The target is a histidine phosphatase family protein from Gammaproteobacteria.

Target sequence: MPHMLTGLLLLIALAQGGIAQAAEHAATPDAALTVFLVRHGEKTDDSDNPPLSAAGQGRARLLAQMLRSAGIQQVHSSDFLRTHNTAAPTAIMLGQTIETYDVDDLPALARQLQQSGGRHLVVGHSDTTPELVDLLGGTAGQPIDEAGEYDRLYIVTVNHEGAAVTTLLRYGEPFLP

Starting minibinder sequence: MRSKEEAERAYEVLLEERKYFLKNMKEKYKEDEGDMEEFEKLEKYEIEVLKEIYEEIIYEDDE

Backbone model:
């Protein structure tokens, strides 16, 4: 026969313990990290540093609308026109500058993000975006299709112990393989 | 958006950073003997696109 009183007392004790732990975590302000990660939007051509196409510009504007209330504190981009332009509507809307990172040293960016904590947008590329998800301890899943896949929005949340949860959303014009 | 003043400040900083970035690209295009007329079209486009983004954000906020 189940004893409902025993279950209730356990739930009350767990709730009180959780509240006390939350108060203690307020004394360690760098305990949590949330990173929003996207590939740059659609580009005009396959040259070395192409601008965004009209479709890519539309995707960047939609991204800003989606993220306007996400509490983003810093915007990051690699050193390319297409990634900067993907980041720019969000940065302008939030009144922020864009921090440039080195695509050839993603471990350094991952360390910087983990040490900083807080909430970030990182705009990258078909190869670097899933690599950074993995470096943060997340799960990037399948490779991004270089030719046509621009619609991934990764959200990686990392606790103060370094444990990560990955959420993958799709936004804007969908990739149809 | 936080405020029009914050958006304007961000745009002004990003515009100056964009101009500096384009200046460096221009020097590389010269070193690589690239087509300077095509680069000047790109330069004009990149300045105008950033302005269009800013104006859209500000216009949206005027309601």
């Amino acid at each position: 026969m189940p004893h409902m009183l025993t279950g209730l007392l356990l739930l009350i004790a767990l709730a009180q313990g959780g509240i006390a732990q939350a108060a203690e975590h307020a004394a360690t302000p760098d305990a949590a990290l949330t990173v929003f990660l996207v590939r740059h939007g659609e580009k005009t051509d396959d040259s070395d540093n192409p601008p965004l196409s009209a479709a890519g510009q539309g995707r960047a504007r939609l991204l800003a609308q989606m993220l306007r209330s996400a509490g983003i504190q810093q915007v990051h981009s690699s050193d390319f026109l297409r990634t900067h332009n993907t980041a720019a509507p969000t940065a302008i809307m939030l009144g922020q500058t864009i921090e440039t990172y080195d695509v050839d040293d993603l471990p350094a960016l991952a360390r910087q993000l983990q040490q900083s904590g807080g909430r970030h947008l990182v705009v990258g590329h078909s190869d670097t975006t899933p690599e950074l998800v993995d470096l943060l301890g997340g799960t990037a899943g399948q490779p991004i299709d270089e030719a046509g896949e621009y619609d991934r929005l990764y959200i990686v949340t990392v606790n103060h112990e370094g444990a990560a949860v990955t959420t993958l959303l799709r936004y804007g014009e969908p990739f149809l393989p | 958006m936080r405020s029009k003043e914050e958006a304007e400040r961000a745009y002004e900083v990003l515009l100056e950073e964009r101009k500096y970035f384009l200046k460096n690209m221009k020097e590389k295009y010269k070193e690589d003997e690239g087509d300077m007329e095509e680069f000047e079209k790109l330069e004009k486009y990149e300045i105008e696109v950033l302005k269009e983004i800013y104006e859209e954000i500000i216009y949206e906020d005027d309601e």

Every structure here, and every gain, loss or lack of change in binding, is computed rather than measured.

## Step 1: L14S

Is the binder mutation L14S likely to harm binding?

Prediction: Yes, severely.

Leu14, in the binder's first helix, packs against target Ile92 and Ile98. With small, polar serine there, no reliable bound arrangement emerges. The starting design may depend on this hydrophobic contact, and it remains the parent.

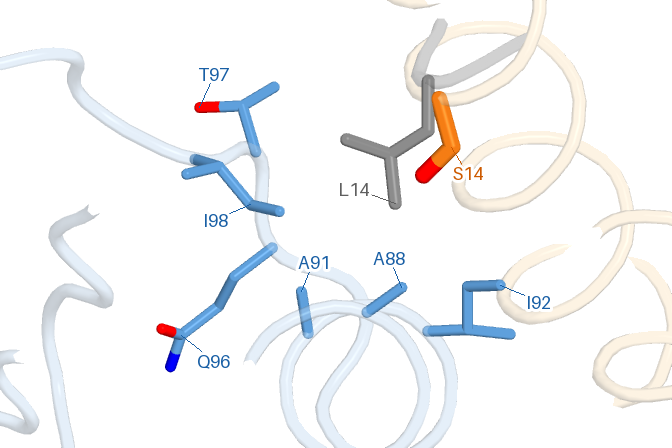
L14S overlaid on the parent's pose near target Ile92 and Ile98, with the old side chain gray, the new one orange and target residues blue. Only one of the repeated predictions is pictured each time, with dashes for its possible hydrogen bonds; a bond that most other predictions lack is treated as absent in the text.

## Step 2: I57H

Is the expected effect of I57H on affinity positive, negative or null?

Prediction: Strongly negative.

Ile57, in the binder's second helix, rests on target Pro89, Ile92 and Met93. The histidine variant cannot be placed on the target with confidence. A polar ring probably suits this nonpolar patch poorly, and the parent stays.

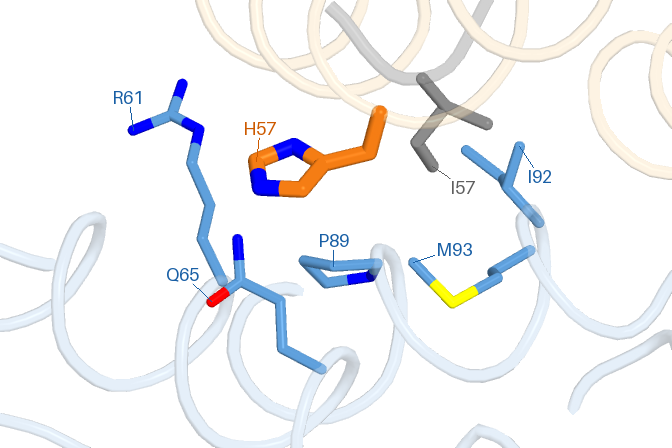
I57H overlaid on the parent's pose, with target Pro89, Ile92 and Met93.

## Step 3: E17Q and E60I

Is the variant with E17Q and E60I expected to bind worse than the parent?

Prediction: No, better.

In the first helix, Glu17 only grazes target Ile98, whereas Gln17 hydrogen-bonds to its backbone. Unlike glutamate, glutamine can donate such a bond. In the second helix, Glu60 brushes target Gln65, and Ile60 has no lasting contact. Binder Arg2 also gains a hydrogen bond to the backbone of target Met93, while a few packing contacts shift.

Neither mutation can be credited alone, and both enter the new parent.

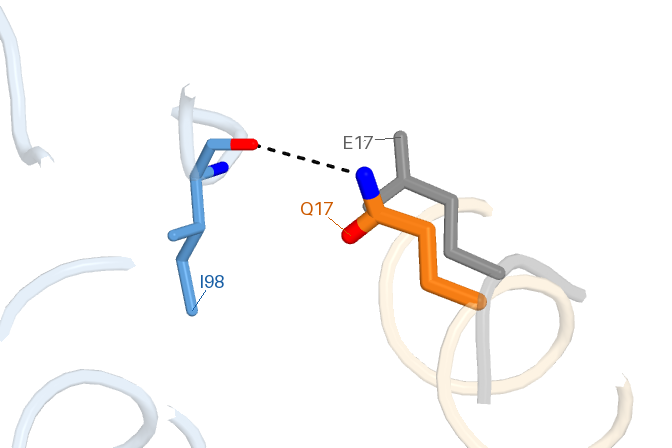
E17Q beside target Ile98.

## Step 4: E56Q

Is E56Q likely to be harmful to binding?

Prediction: Yes, likely harmful.

Glu56, in the binder's second helix, forms a salt bridge with target Arg61. Glutamine keeps a hydrogen bond to that arginine but gives up the negative charge, which suggests that the charge pairing itself matters. The parent keeps Glu56.

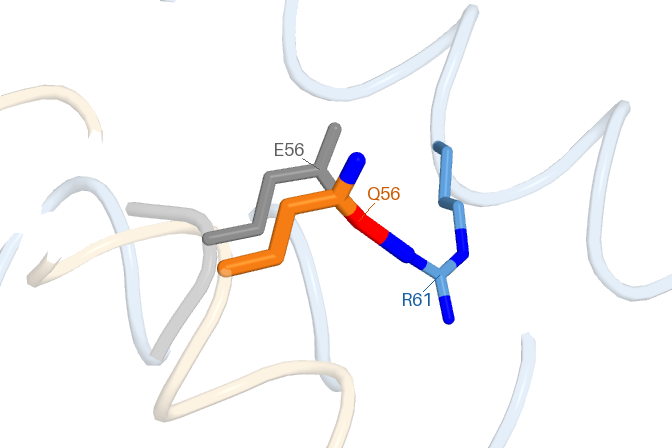
E56Q beside target Arg61.

## Step 5: Y11H

Does Y11H have a positive, negative or null effect on modelled affinity?

Prediction: Null.

Tyr11, in the binder's first helix, lies against target Ile92, and histidine does the same. Either flat ring appears able to cover this side of the isoleucine. With nothing gained, Tyr11 stays.

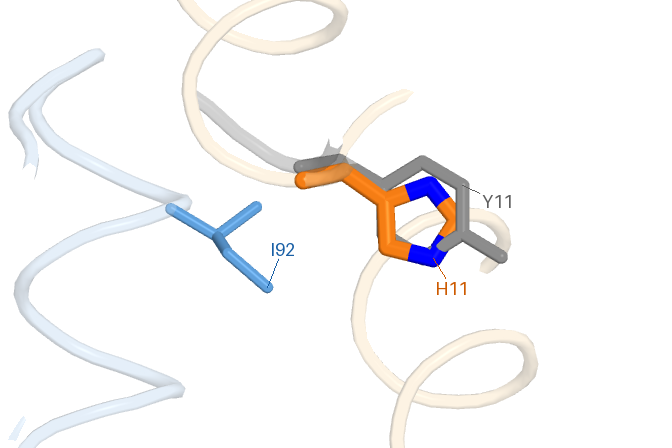
Y11H beside target Ile92.

## Step 6: L14N

Is the L14N variant predicted to bind worse than the parent?

Prediction: No, about equally well.

In this parent, binder Leu14 packs on target Ala88, Ile92 and Ile98. Asparagine retains only Ile92, while binder Glu52 picks up a salt bridge to target Arg61. Position 14 seems less dependent on hydrophobic bulk than it was in step 1. The parent is unchanged.

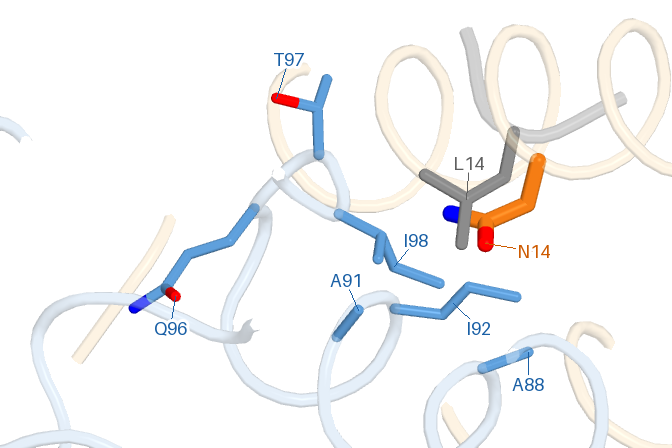
L14N with target Ala88, Ile92 and Ile98.

## Step 7: L14F

Is L14F likely to weaken binding?

Prediction: No, it is likely neutral.

Phenylalanine keeps the leucine's three target contacts and adds Ala91. Binder Arg18 gains contact with target His84, but binder Arg2 loses its packing on target Met93, Leu94 and Gly95. The larger side chain evidently fits without a net advantage, and it is not adopted.

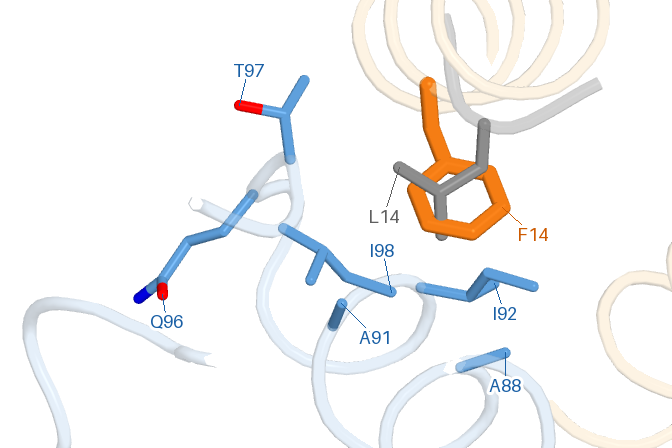
L14F with target Ala88, Ala91, Ile92 and Ile98.

## Step 8: E6Q and Q17L

Is the expected effect of E6Q with Q17L positive, negative or null?

Prediction: Null.

Position 6, early in the binder's first helix, skims target Gly95 as either residue. Leu17 cannot make the glutamine's hydrogen bond to the backbone of target Ile98 and packs on target His84 instead. The salt bridge from binder Glu52 to target Arg61 reappears. These gains may offset the lost bond, which seems replaceable. Neither mutation is kept.

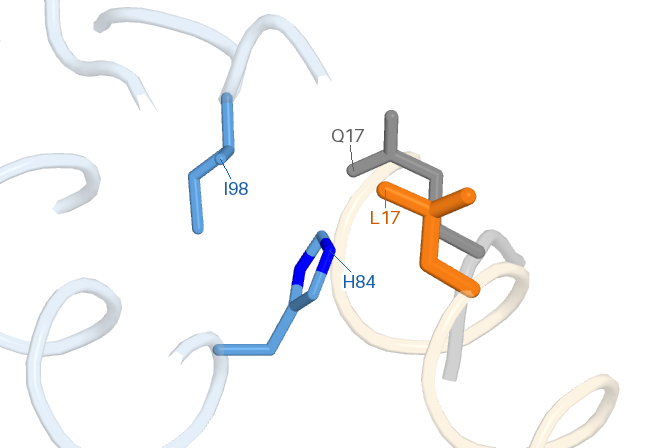
Q17L with target His84 and Ile98.

## Step 9: Q17H and E52M

Is the variant with Q17H and E52M expected to bind worse than the parent?

Prediction: Yes, far worse.

Binder His17 also trades the bond to target Ile98 for packing on His84. In the second helix, Met52 has only fleeting contact with target Arg61, as Glu52 did, and cannot form the salt bridge seen in step 8. That may matter, but the contacts do not explain so large a drop or show which mutation causes it. Both are discarded.

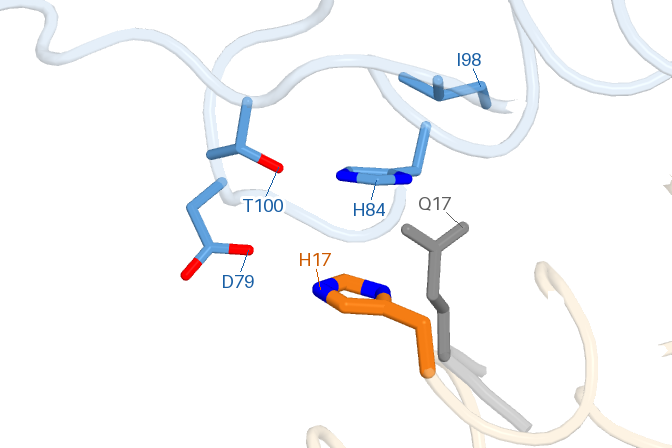
Q17H with target Asp79, His84, Ile98 and Thr100.

## Step 10: I57L

Is I57L likely to be harmful to binding?

Prediction: Yes, likely harmful.

Binder Ile57 here packs on target Ile92 and Met93. Leucine touches both and adds Pro89, so lost contacts are not the explanation. It branches one carbon farther from the backbone than isoleucine, and that shape may fit less comfortably. Ile57 stays.

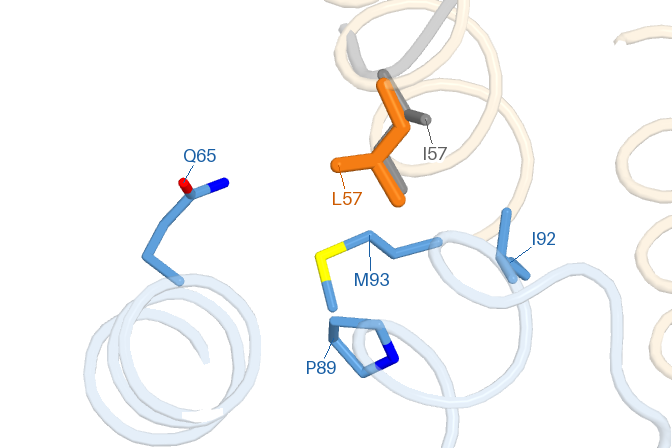
I57L with target Pro89, Ile92 and Met93.

## Step 11: Y11E and E46S

Do Y11E and E46S together have a positive, negative or null effect on predicted affinity?

Prediction: Strongly negative.

Binder Tyr11 covers target Ile92, while Glu46, in the second helix, packs on target Leu81 and hydrogen-bonds to Asn85. Neither replacement holds a contact, and the binder settles into a different pose. Glutamate is a poor partner for isoleucine, and serine is probably too short to replace Glu46, but their effects cannot be separated. The parent stands.

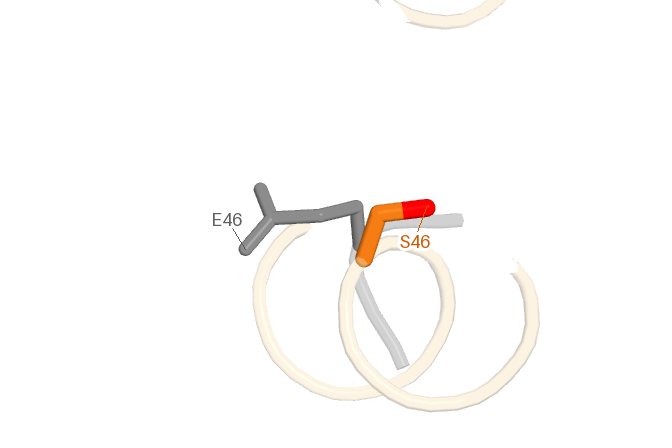
E46S, with the old binder laid onto the new pose and no target residue close enough to draw.

## Step 12: L14S

Is L14S, made in the current parent, expected to bind worse than that parent?

Prediction: No, better.

Binder Ser14 only brushes target Ala88, Ile92 and Ile98, where leucine packed. Binder Ala10, one helical turn away, now packs on target Ile92, so the smaller residue may let the helix settle closer.

The same mutation is strongly unfavorable in step 1, and the two parents differ only by E17Q and E60I. Perhaps Gln17 now secures this stretch of helix in place of the leucine. Ser14 is carried forward.

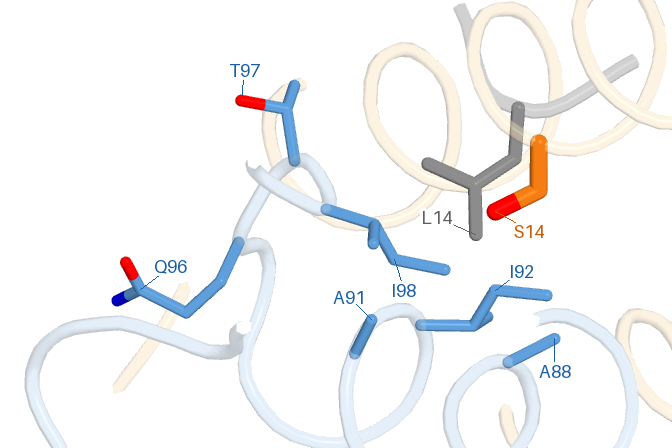
L14S with target Ala88, Ile92 and Ile98.

## Step 13: F21I

Is F21I likely to harm binding?

Prediction: No, it is likely beneficial.

Phe21, in the binder's first helix, spreads across target Asp79, Phe80, Leu81 and His84. Isoleucine contacts only the last two, but binder Arg18 and Glu46 gain packing on target Leu81, and binder Met25 on target Asn49. Removing the ring plausibly lets its neighbors close around Leu81. This variant becomes the parent.

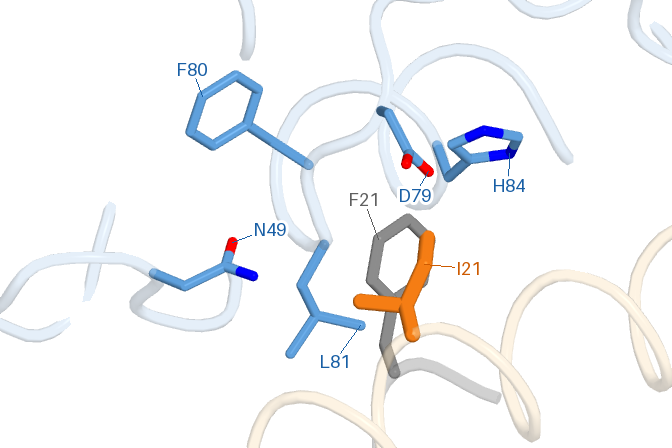
F21I with target Asp79, Phe80, Leu81 and His84.

## Step 14: L22I

Is the expected effect of L22I on affinity positive, negative or null?

Prediction: Negative.

Leu22, in the binder's first helix, scarcely reaches target Leu81. Isoleucine packs against it, as binder Leu42 now does, while binder Arg18 loses that contact. The variant gains more contacts than it loses, so the cause is unclear, though isoleucine may disturb the arrangement around Leu81. Leu22 is retained.

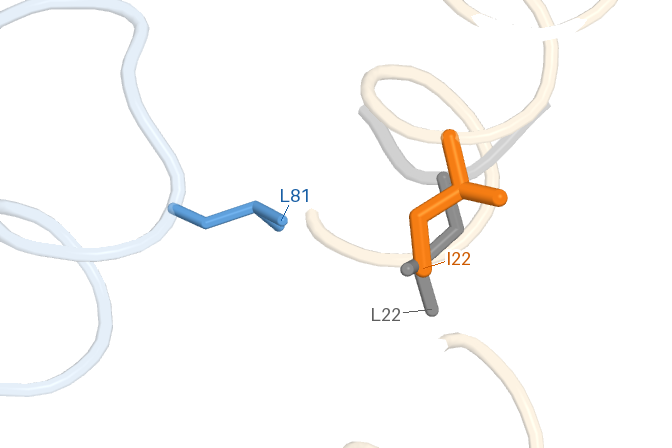
L22I beside target Leu81.

## Step 15: I57V

Is the I57V variant predicted to bind worse than the parent?

Prediction: No, it is equivalent.

Valine preserves the packing on target Ile92 and Met93, and binder Leu50 also reaches Ile92. Like isoleucine, and unlike leucine or histidine, valine branches at its beta carbon, which may be the shape this patch prefers. The parent keeps Ile57.

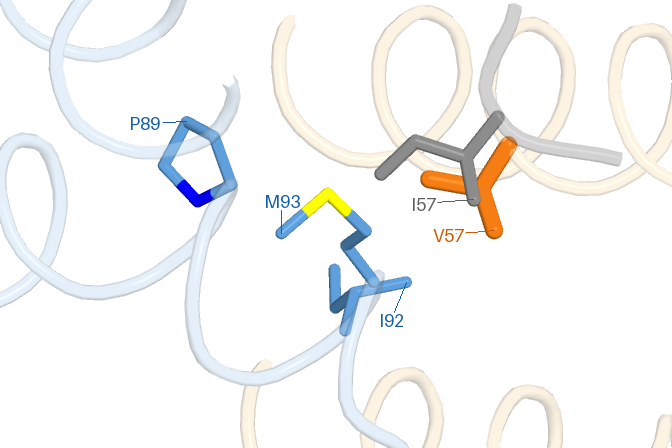
I57V with target Pro89, Ile92 and Met93.

## Step 16: N24R

Is N24R likely to be harmful to binding?

Prediction: No, likely neutral.

Asn24, in the binder's first helix, has no persistent target contact. The longer, positively charged arginine forms a salt bridge with Asp79 in a target loop. At the rim of the interface, competition from water may leave such a pair worth little. The mutation is not kept.

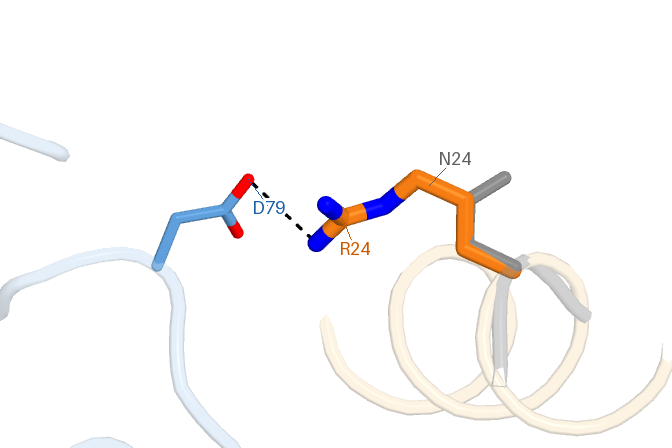
N24R beside target Asp79.

## Step 17: E52Q

Does E52Q have a positive, negative or null effect on modelled affinity?

Prediction: Null.

In this parent, binder Glu52 makes no regular contact with the target, and neither does glutamine. Its charge appears dispensable here, unlike that of binder Glu56 in step 4. The parent is unchanged.

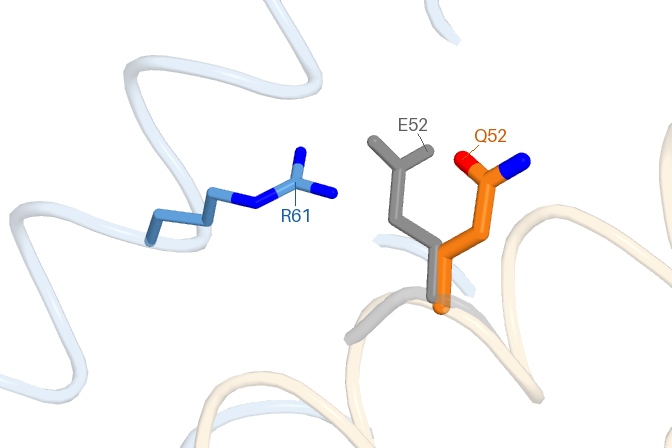
E52Q near target Arg61.

## Step 18: R2A and I57V

Is the variant with R2A and I57V expected to bind worse than the parent?

Prediction: No, about the same.

Arg2, in the binder's opening loop, hydrogen-bonds to the backbone of target Met93 and packs on Leu94 and Gly95. Alanine bonds to Met93 through its own backbone and keeps the Leu94 contact. Binder Val57 again packs on target Ile92 and Met93. Since I57V alone is neutral, the arginine side chain seems unnecessary. Neither mutation is adopted.

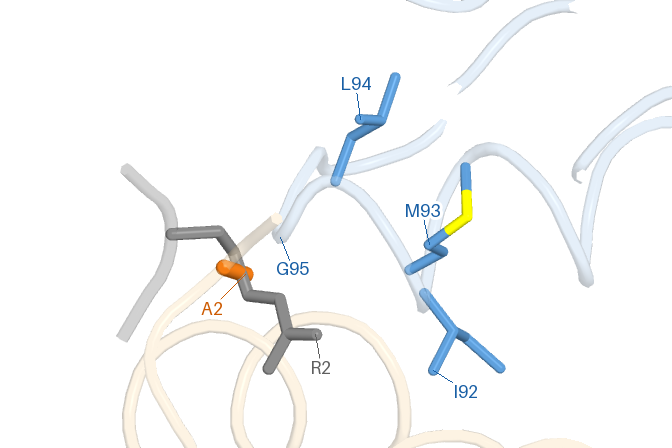
R2A with target Met93, Leu94 and Gly95.

## What the target wants

The best design comes from step 13. It carries L14S, E17Q, F21I and E60I, and is predicted to bind far better than the starting design.

Final sequence: MRSKEEAERAYEVSLEQRKYILKNMKEKYKEDEGDMEEFEKLEKYEIEVLKEIYEEIIYIDDE

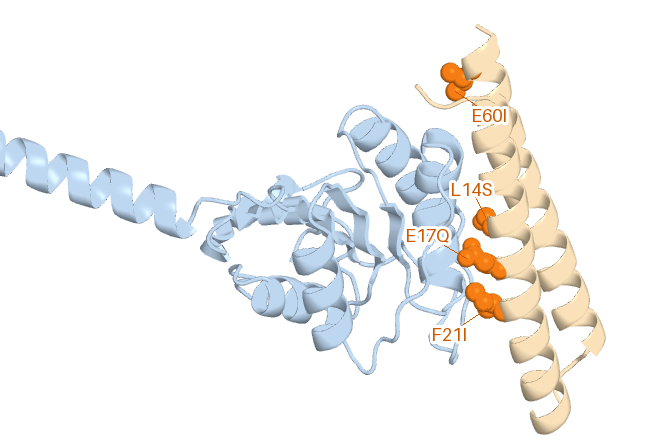
The final complex, with the target pale blue, the binder pale orange and side chains that differ from the start as orange spheres.

The predictions favor nonpolar cover for target Pro89, Ile92 and Met93, supplied by binder Ala10, Tyr11, Ile53 and Ile57. Position 57 does best with isoleucine or valine, and position 11 accepts either tyrosine or histidine. Around target Leu81 and His84, they favor isoleucine over phenylalanine at binder position 21, supported by Arg18, Met25 and Glu46.

Among polar contacts, the clearest preference is a negative charge at binder position 56, facing target Arg61. Binder Arg18 and Glu46 hydrogen-bond to target Asn85, and binder Gln17 to the backbone of target Ile98, though their separate worth is unresolved. Serine is favored at position 14, but only once E17Q and E60I are present.

The predictions argue against histidine or leucine at binder position 57, isoleucine at 22, glutamine at 56, and the pairs Q17H with E52M and Y11E with E46S. They give no reward for extra bulk at 14 or a salt bridge from 24, so on this surface they appear to favor a good fit over additional contacts.